# Side-chain replacements in an antibody Fv against a RING-CH-type domain-containing protein

Our target was a RING-CH-type domain-containing protein from Bacteria candidate phyla.

Target sequence: MNLDRIRAAVREKLDSGDLPPEKCLITWFGPGSGQLCVVCERVIAAADIECECEHPRGGLMRFHQACFAAWDEARQDMAPA

Starting Fv, numbered sequentially along each chain: VH: QVQLQESGPGLVKPSETLSLTCTVSGFVDPDDVSHWVRQAPGKGLEWLGVIGSTKTAYYNTPFTSRLTISVDTSKNQFSLKLSSVTAADTAVYYCARGSNIIMEHWGQGTLVTVSS VL: EIVLTQSPDFQSVTPKEKVTITCRASQSVNNILHWYQQKPDQSPKLLIKHASELQSGIPSRFSGSGSGTDFTLTINSLEAEDAATYYCQQFFQKPMTFGQGTKLEIK

This is the structural model for those sequences.
């Protein structure tokens, strides 16, 4: 998925409330788990870097690295400084 | 200013449970996470585990069977219990706290000695 | 687990010298690397977060650089109070790990 589509999916999910805007309490990176990314809804393959976010509202959220970066950037425009 | 203070017994017998409490005072950011770190005499720092407002703890691998970290948000306290201690568990124990697992604030540390 | 290897283990230096301490990660930690100072008989203190961001209240003689696997802590003009052990730390990937420490003694 290209970066423009990723950013569009992030904005849609933030606007709809499918993704929360608060920062992660704990963030980990590692090999893909084979589970679905919360942004693009595609499998995070073992060769991918997976970001795992323990979120106060969203529970454990899993992202492709690029999807996490897009979400983290976009959510800051919605969260208080 | 956030301040942290460890408290608990300084001497524990082998095979018993080491129990410590960290009291957090001053400004408490509810999104910060709380850690326990220890340092054996003359040795480096060893991370034990972390807990946040979800009350889910994550432990360093060697400690998963013996270590419990808990939090009491009403008292601004978090606690450590380490079971089945041996002399190898003798160390200075630190509590620490900060944003996204960056340990911005540390307690003064408390020496716990495991001895017969 | 990610191993952090610091160099040197120990260094004896004179005040006002520039000191460089390195930390090498066994695999990339991006910029999720932090530096702590521990003076004798004291608790650790955060110096630098995210490889290069100076913590509030830390003197500007301290700086950090690097990303990926190779990181450097620099003390640009050592003062006697900088006699301490310095640790790097990563939490990019669990478990959190510290480097073995670098002890500075100042003459």
């Amino acid at each position: 998925m290209n970066l423009d589509r990723i950013r569009a999916a992030v904005r849609e999910k933030l606007d709809s409330g499918d993704l929360p805007p608060e920062k992660c309490l704990i963030t980990w990176f590692g090999p893909g788990s084979g589970q679905l990314c919360v942004v693009c809804e595609r499998v995070i393959a073992a060769a991918d870097i997976e970001c795992e976010c323990e979120h106060p509202r969203g529970g454990l959220m899993r992202f492709h690295q690029a999807c996490f970066a897009a979400w983290d950037e976009a959510r800051q425009d919605m969260a208080p400084a | 200013q956030v301040q942290l203070q460890e408290s608990g017994p300084g001497l524990v017998k082998p095979s018993e449970t080491l129990s410590l409490t960290c009291t957090v005072s001053g400004f408490v950011d509810p999104d910060d996470v709380s850690h326990w770190v220890r340092q054996a005499p003359g040795k480096g720092l060893e991370w034990l585990g972390v807990i946040g407002s979800t009350k889910t703890a994550y432990y360093n691998t060697p400690f998963t069977s013996r270590l419990t970290i808990s939090v009491d948000t009403s008292k601004n306290q978090f606690s450590l219990k380490l079971s089945s201690v041996t002399a190898a568990d003798t160390a200075v124990y630190y509590c620490a706290r900060g944003s996204n697992i960056i340990m911005e604030h540390w307690g003064q540390g408390t020496l716990v000695t495991v001895s017969s | 687990e990610i191993v952090l290897t610091q160099s040197p283990d120990f260094q004896s230096v004179t005040p006002k010298e520039k000191v460089t301490i390195t930390c090498r990660a066994s695999q990339s930690v991006n910029n999720i690397l932090h530096w702590y100072q521990q003076k004798p008989d004291q608790s650790p203190k955060l110096l630098i977060k995210h490889a290069s961001e100076l913590q509030s209240g830390i003197p500007s003689r301290f700086s950090g650089s690097g990303s990926g696997t190779d990181f450097t802590l620099t003390i640009n003009s050592l003062e006697a109070e900088d006699a301490a052990t310095y640790y790097c730390q990563q939490f990019f990937q669990k478990p959190m790990t510290f480097g073995q420490g670098t002890k500075l003694e100042i003459k």

Every structure and binding change was predicted by computation, and none was confirmed by measurement.

## Heavy-chain Y58A

Our calculations indicated that heavy-chain Y58A disfavored complex formation relative to the parent, our best design so far. In CDR-H2, the tyrosine had rested against target I26 and E54 and hydrogen-bonded to E54. The variant could not be placed reliably, but alanine has neither ring nor hydroxyl, so it presumably gave up both kinds of contact.

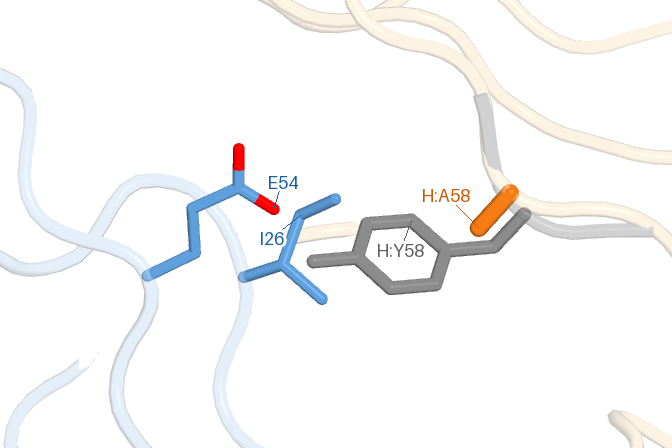
Heavy-chain Y58A laid onto the parent's pose, with the old side chain gray, the new one orange, and target I26 and E54 blue. Throughout, dashed lines are the polar contacts of just the one model drawn; the text follows the consensus of the predictions, so the two can differ.

## Light-chain F92I

Versus the parent, the light-chain F92I variant was predicted to be a much weaker binder. This CDR-L3 phenylalanine had held target F29 in two ways, through packing and a hydrogen bond between backbones. We obtained no dependable structure with isoleucine. Because it is also hydrophobic, the loss suggested that a greasy side chain alone was not enough.

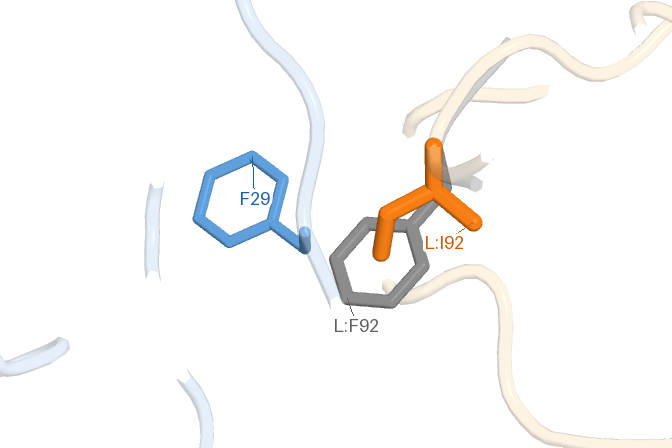
Light-chain F92I laid onto the parent's pose, with target F29.

## Heavy-chain N100M

Heavy-chain N100M left the parent as by far the better predicted binder. The asparagine, in CDR-H3, had only brushed target L25 and T27, and the variant's pose was uncertain. Such faint contacts did not explain so large a loss, although the site may have preferred a short polar group to a longer nonpolar one.

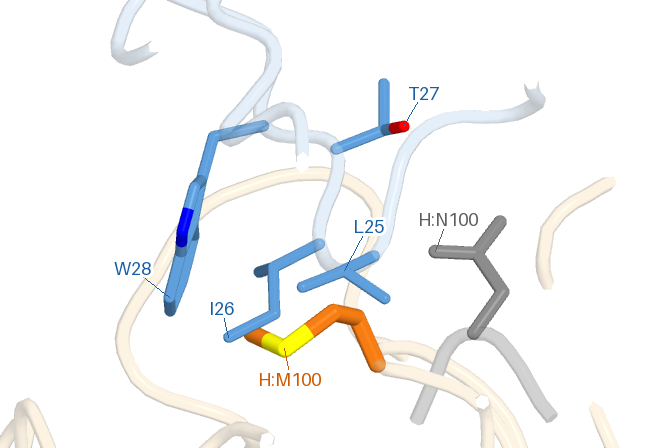
Heavy-chain N100M overlaid on the parent's pose, with target L25, I26, T27 and W28.

## Light-chain K94N

Computed affinity after light-chain K94N stood far below that of the parent. From CDR-L3, the lysine had lain against target W28 and formed a salt bridge with target E52. The shorter, uncharged asparagine gave no trustworthy pose. Lysine seemed to matter in this parent, though we could not tell which contact was responsible.

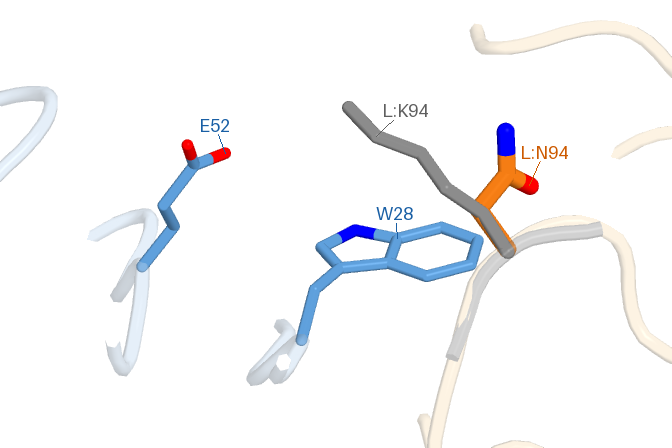
Light-chain K94N laid onto the parent's pose, with target W28 and E52.

## Heavy-chain V50Y

For heavy-chain V50Y, the predicted outcome was a large loss of affinity. This CDR-H2 valine had sat against target I26, one aliphatic side chain meeting another. The variant's binding geometry remained unsettled, but a plausible reading was that tyrosine needed more room than a space suited to valine could offer.

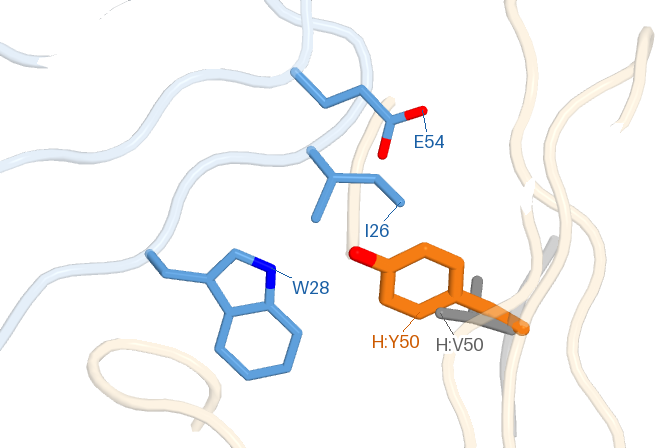
Heavy-chain V50Y overlaid on the parent's pose, with target I26, W28 and E54.

## Heavy-chain S53V

Our calculations indicated that heavy-chain S53V disfavored binding. The CDR-H2 serine had only grazed target L25. Valine might seem a natural partner for a leucine, yet the variant produced no convincing pose, and the contacts left the loss unexplained. We kept the starting design as the parent.

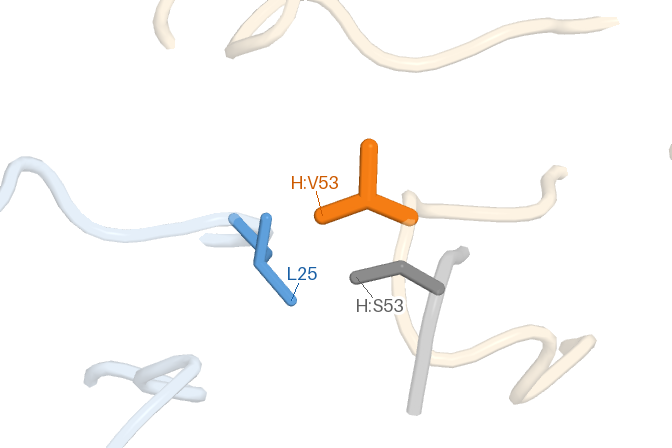
Heavy-chain S53V, shown with target L25.

## Light-chain F92M

The light-chain F92M variant was modelled as a far weaker binder than the parent. We could not establish whether the phenylalanine's packing and backbone hydrogen bond with target F29 survived. Methionine is flexible and unbranched, so the earlier loss with isoleucine was probably more than a problem of branching. Both lacked the flat aromatic face.

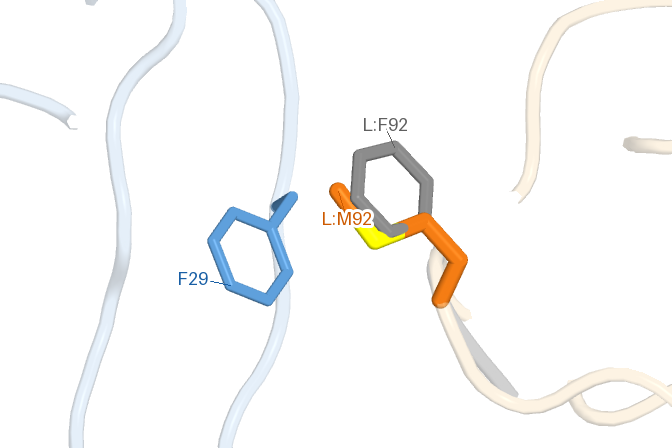
Light-chain F92M laid onto the parent's pose, with target F29.

## Heavy-chain S53I

With heavy-chain S53I, the parent was roughly matched in predicted binding. Isoleucine, like serine, made only glancing contact with target L25. Elsewhere, light-chain F91 lost its packing on target W28, and light-chain K94 lost its salt bridge to target E52, at no evident net cost. The contacts did not show why isoleucine was tolerated when valine was not. We retained serine.

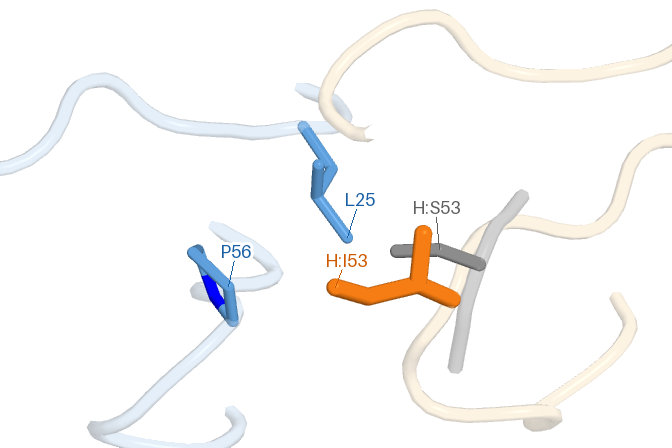
Heavy-chain S53I, shown with target L25 and P56.

## Heavy-chain N100R

Predicted affinity after heavy-chain N100R fell far below the parent's. The asparagine's light touch on target L25 and T27 again offered little explanation, and the arginine variant could not be positioned with confidence. Two long side chains, one nonpolar and one charged, had now fared badly, which suggested limited room at this point in CDR-H3.

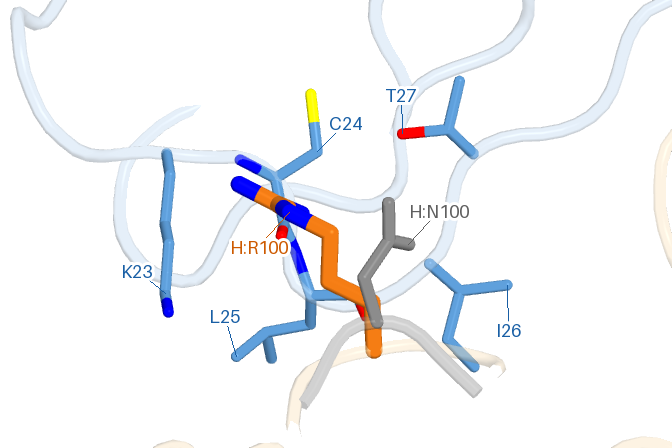
Heavy-chain N100R overlaid on the parent's pose, with target K23 through T27.

## Heavy-chain T54Y

For heavy-chain T54Y, the prediction was a loss of affinity. This CDR-H2 threonine had hydrogen-bonded to target E54. Tyrosine also carries a hydroxyl, but holds it much farther from the backbone. It may have been unable to make the same bond, though we had no reliable pose in which to check.

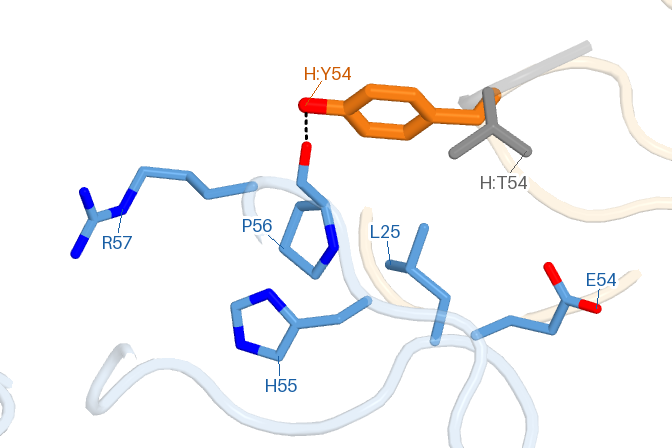
Heavy-chain T54Y, shown with target L25, E54, H55, P56 and R57.

## Light-chain F92G

Our calculations indicated that light-chain F92G strongly disfavored complex formation. Glycine removed the ring that had met target F29, and no well-defined complex emerged. A backbone hydrogen bond needs no side chain in principle, but the added flexibility may have undermined that too. All three replacements here pointed to a need for the ring.

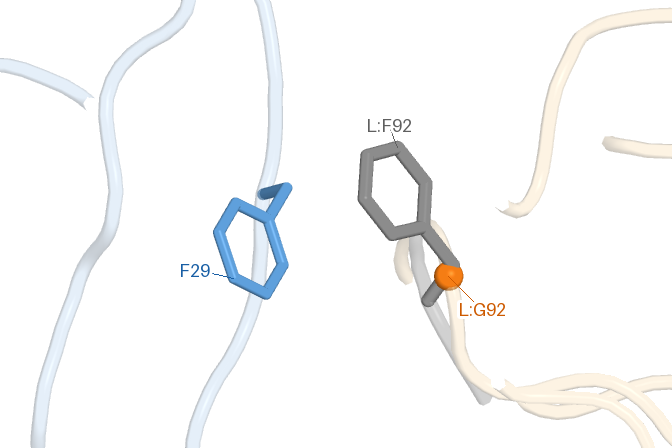
Light-chain F92G laid onto the parent's pose, with target F29.

## Heavy-chain V50N

Against the parent, the heavy-chain V50N variant was expected to bind much more weakly. Asparagine is close to valine in size, but offered a polar amide where target I26 had met hydrocarbon. Its contacts could not be assigned. Taken with tyrosine, it suggested that this position needed to be both compact and nonpolar.

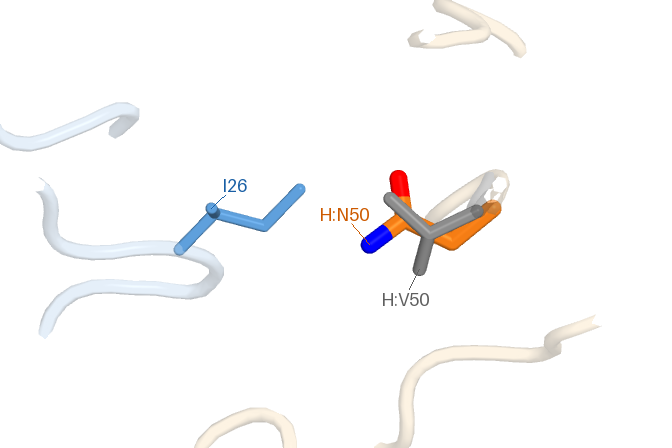
Heavy-chain V50N overlaid on the parent's pose, with target I26.

## Heavy-chain S99D

With heavy-chain S99D, the parent was outperformed in predicted binding. The CDR-H3 serine had scarcely reached target K23, whereas aspartate formed a salt bridge with it. Packing against target I26 also passed from heavy-chain I101 to heavy-chain N100. The gain probably came from giving a nearby positive charge a negative partner, and this variant became the parent.

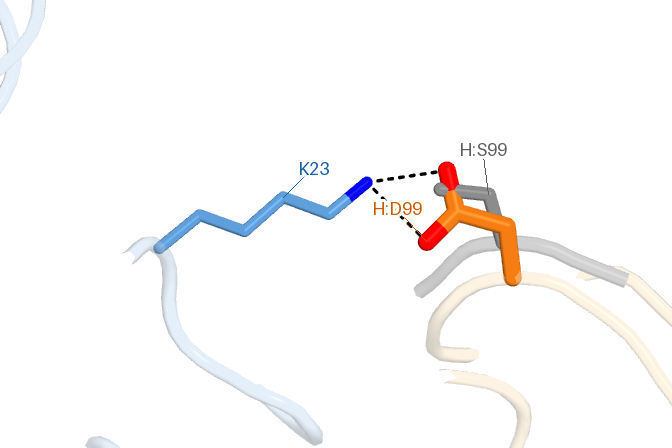
Heavy-chain S99D, shown with target K23.

## Light-chain M96A

Computed affinity after light-chain M96A stood far above that of the new parent. The CDR-L3 methionine had made no persistent contact with the target, and alanine itself only skimmed target W28. The clearer changes lay elsewhere: heavy-chain framework W47 now packed against target W28, and light-chain I32, in CDR-L1, against target F29.

We inferred that removing bulk let these two target rings settle against the antibody. A residue with no steady contact of its own could apparently still be in the way. We carried M96A forward.

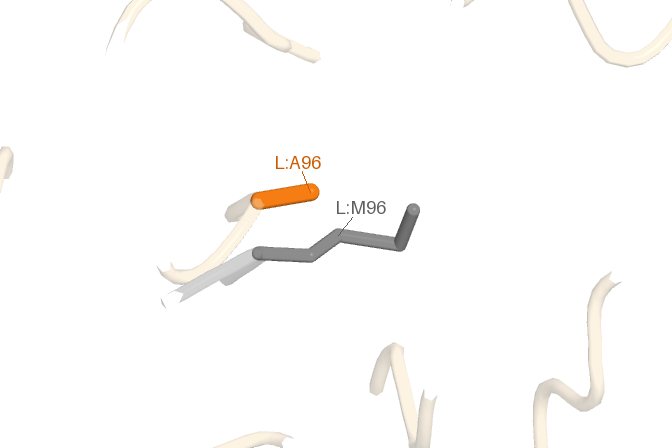
Light-chain M96A, with no target residue close enough to be drawn.

## Light-chain F91T

For light-chain F91T, the predicted outcome was a large gain of affinity. This CDR-L3 phenylalanine had pressed on target W28, while threonine made only marginal contact with target T27 and W28. In exchange, heavy-chain I101 gained packing against target I26 and W28, and light-chain A96 against W28. Heavy-chain N100 lost its packing on target L25.

The smaller side chain seemed to let its neighbors close around the target tryptophan, more than repaying the direct contact it surrendered. This variant became the parent.

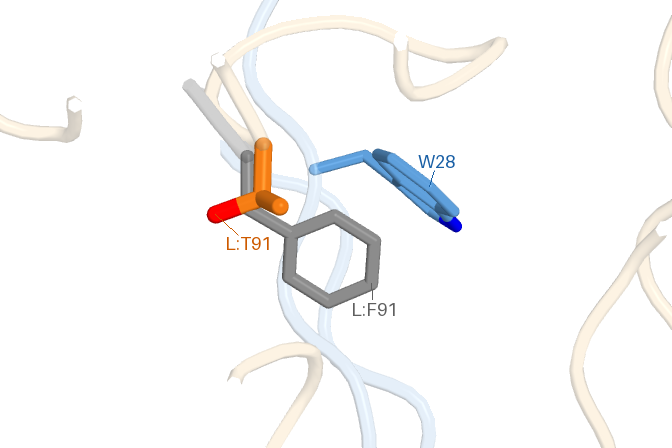
Light-chain F91T, shown with target W28.

## Heavy-chain D31S

Our calculations indicated that heavy-chain D31S was about neutral toward complex formation. The CDR-H1 aspartate had leaned on target K23 and L25, and serine hardly reached either. That packing apparently contributed little, perhaps because heavy-chain D99 supplied the salt bridge to target K23. The parent stayed unchanged.

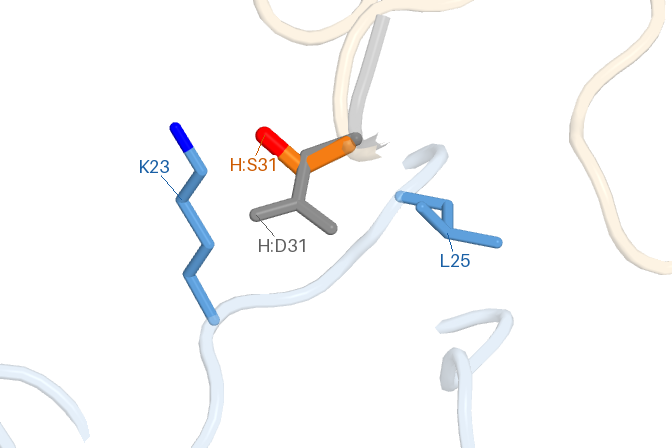
Heavy-chain D31S, shown with target K23 and L25.

## Heavy-chain V50E

Versus the parent, the heavy-chain V50E variant was predicted to be a far weaker binder. Glutamate kept the contact with target I26 and added both packing and a hydrogen bond with target W28. However, heavy-chain V33, T56 and Y58 lost their packing on target L25, E54 and W28, respectively. Placing a charge among hydrophobic side chains, and disturbing the neighbors, probably cost more than the new bond returned. We kept valine.

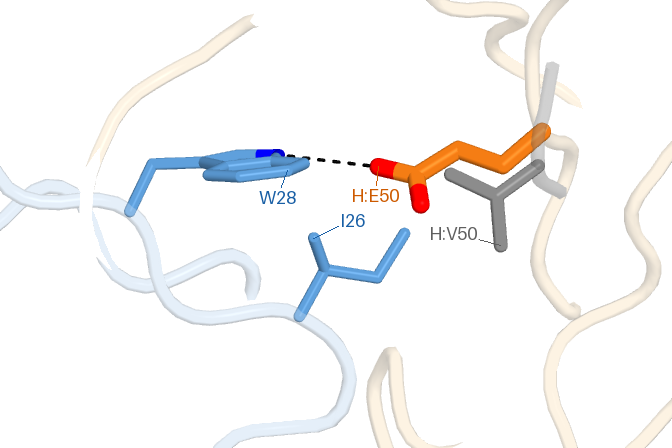
Heavy-chain V50E, shown with target I26 and W28.

## Light-chain K94N on the updated parent

With light-chain K94N, the updated parent was about matched in predicted binding. Asparagine still lay against target W28, but the salt bridge to target E52 was gone. The same replacement had been very costly in the starting design, so the contacts acquired since may have made lysine dispensable. We did not carry it forward.

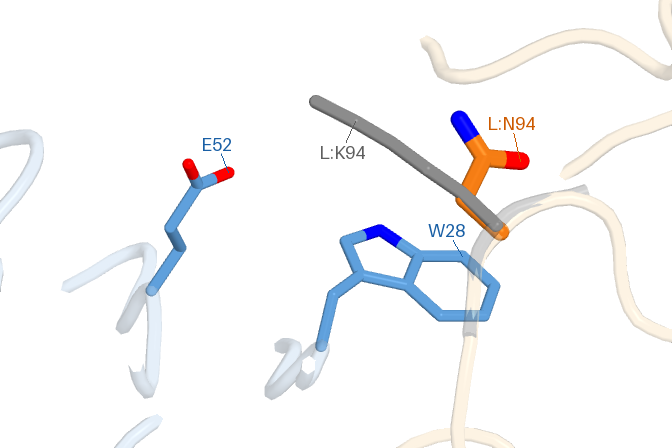
Light-chain K94N, shown with target W28 and E52.

## Heavy-chain S99D with light-chain F91T/M96A

The best design combined heavy-chain S99D with light-chain F91T/M96A. It was predicted to bind far better than the start, and its interface was modelled with confidence.

Final sequence: VH: QVQLQESGPGLVKPSETLSLTCTVSGFVDPDDVSHWVRQAPGKGLEWLGVIGSTKTAYYNTPFTSRLTISVDTSKNQFSLKLSSVTAADTAVYYCARGDNIIMEHWGQGTLVTVSS VL: EIVLTQSPDFQSVTPKEKVTITCRASQSVNNILHWYQQKPDQSPKLLIKHASELQSGIPSRFSGSGSGTDFTLTINSLEAEDAATYYCQQTFQKPATFGQGTKLEIK

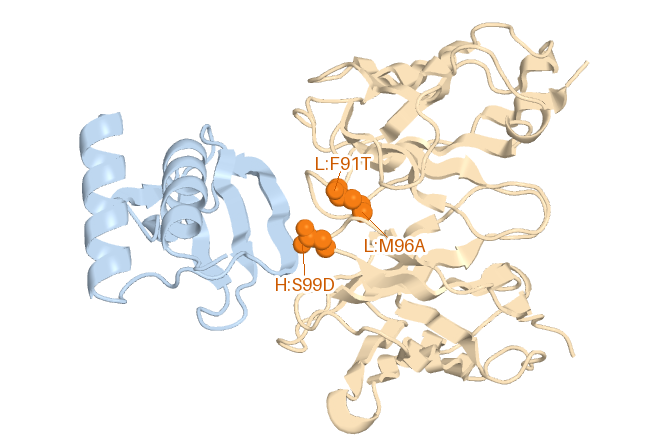
The whole final complex, with the target pale blue, the binder pale orange, and side chains that differ from the start as orange spheres.

So what did this target want from a binder? The predictions favored a close hydrophobic fit along its strand from L25 to F29. Target I26 was met by heavy-chain V33, V50, Y58 and I101, with compact, nonpolar valine preferred at 50 and tyrosine over alanine at 58. Target F29 was best served by the aromatic ring of light-chain F92. Target W28 appeared to need room: with small residues at light-chain 91 and 96, it lay against heavy-chain W47, Y58 and I101 and light-chain K94 and A96.

Around that core, the predictions favored well-placed polar partners: heavy-chain D99 for target K23, heavy-chain T54 and Y58 for target E54, and the short heavy-chain N100, which hydrogen-bonded to target T27 in the final model. Light-chain K94 paired with target E52, although its value depended on the parent.

The calculations argued against bulky, polar or charged residues at heavy-chain 50, long ones at heavy-chain 100, tyrosine at heavy-chain 54, valine at heavy-chain 53, removing the rings at heavy-chain 58 or light-chain 92, and crowding target W28.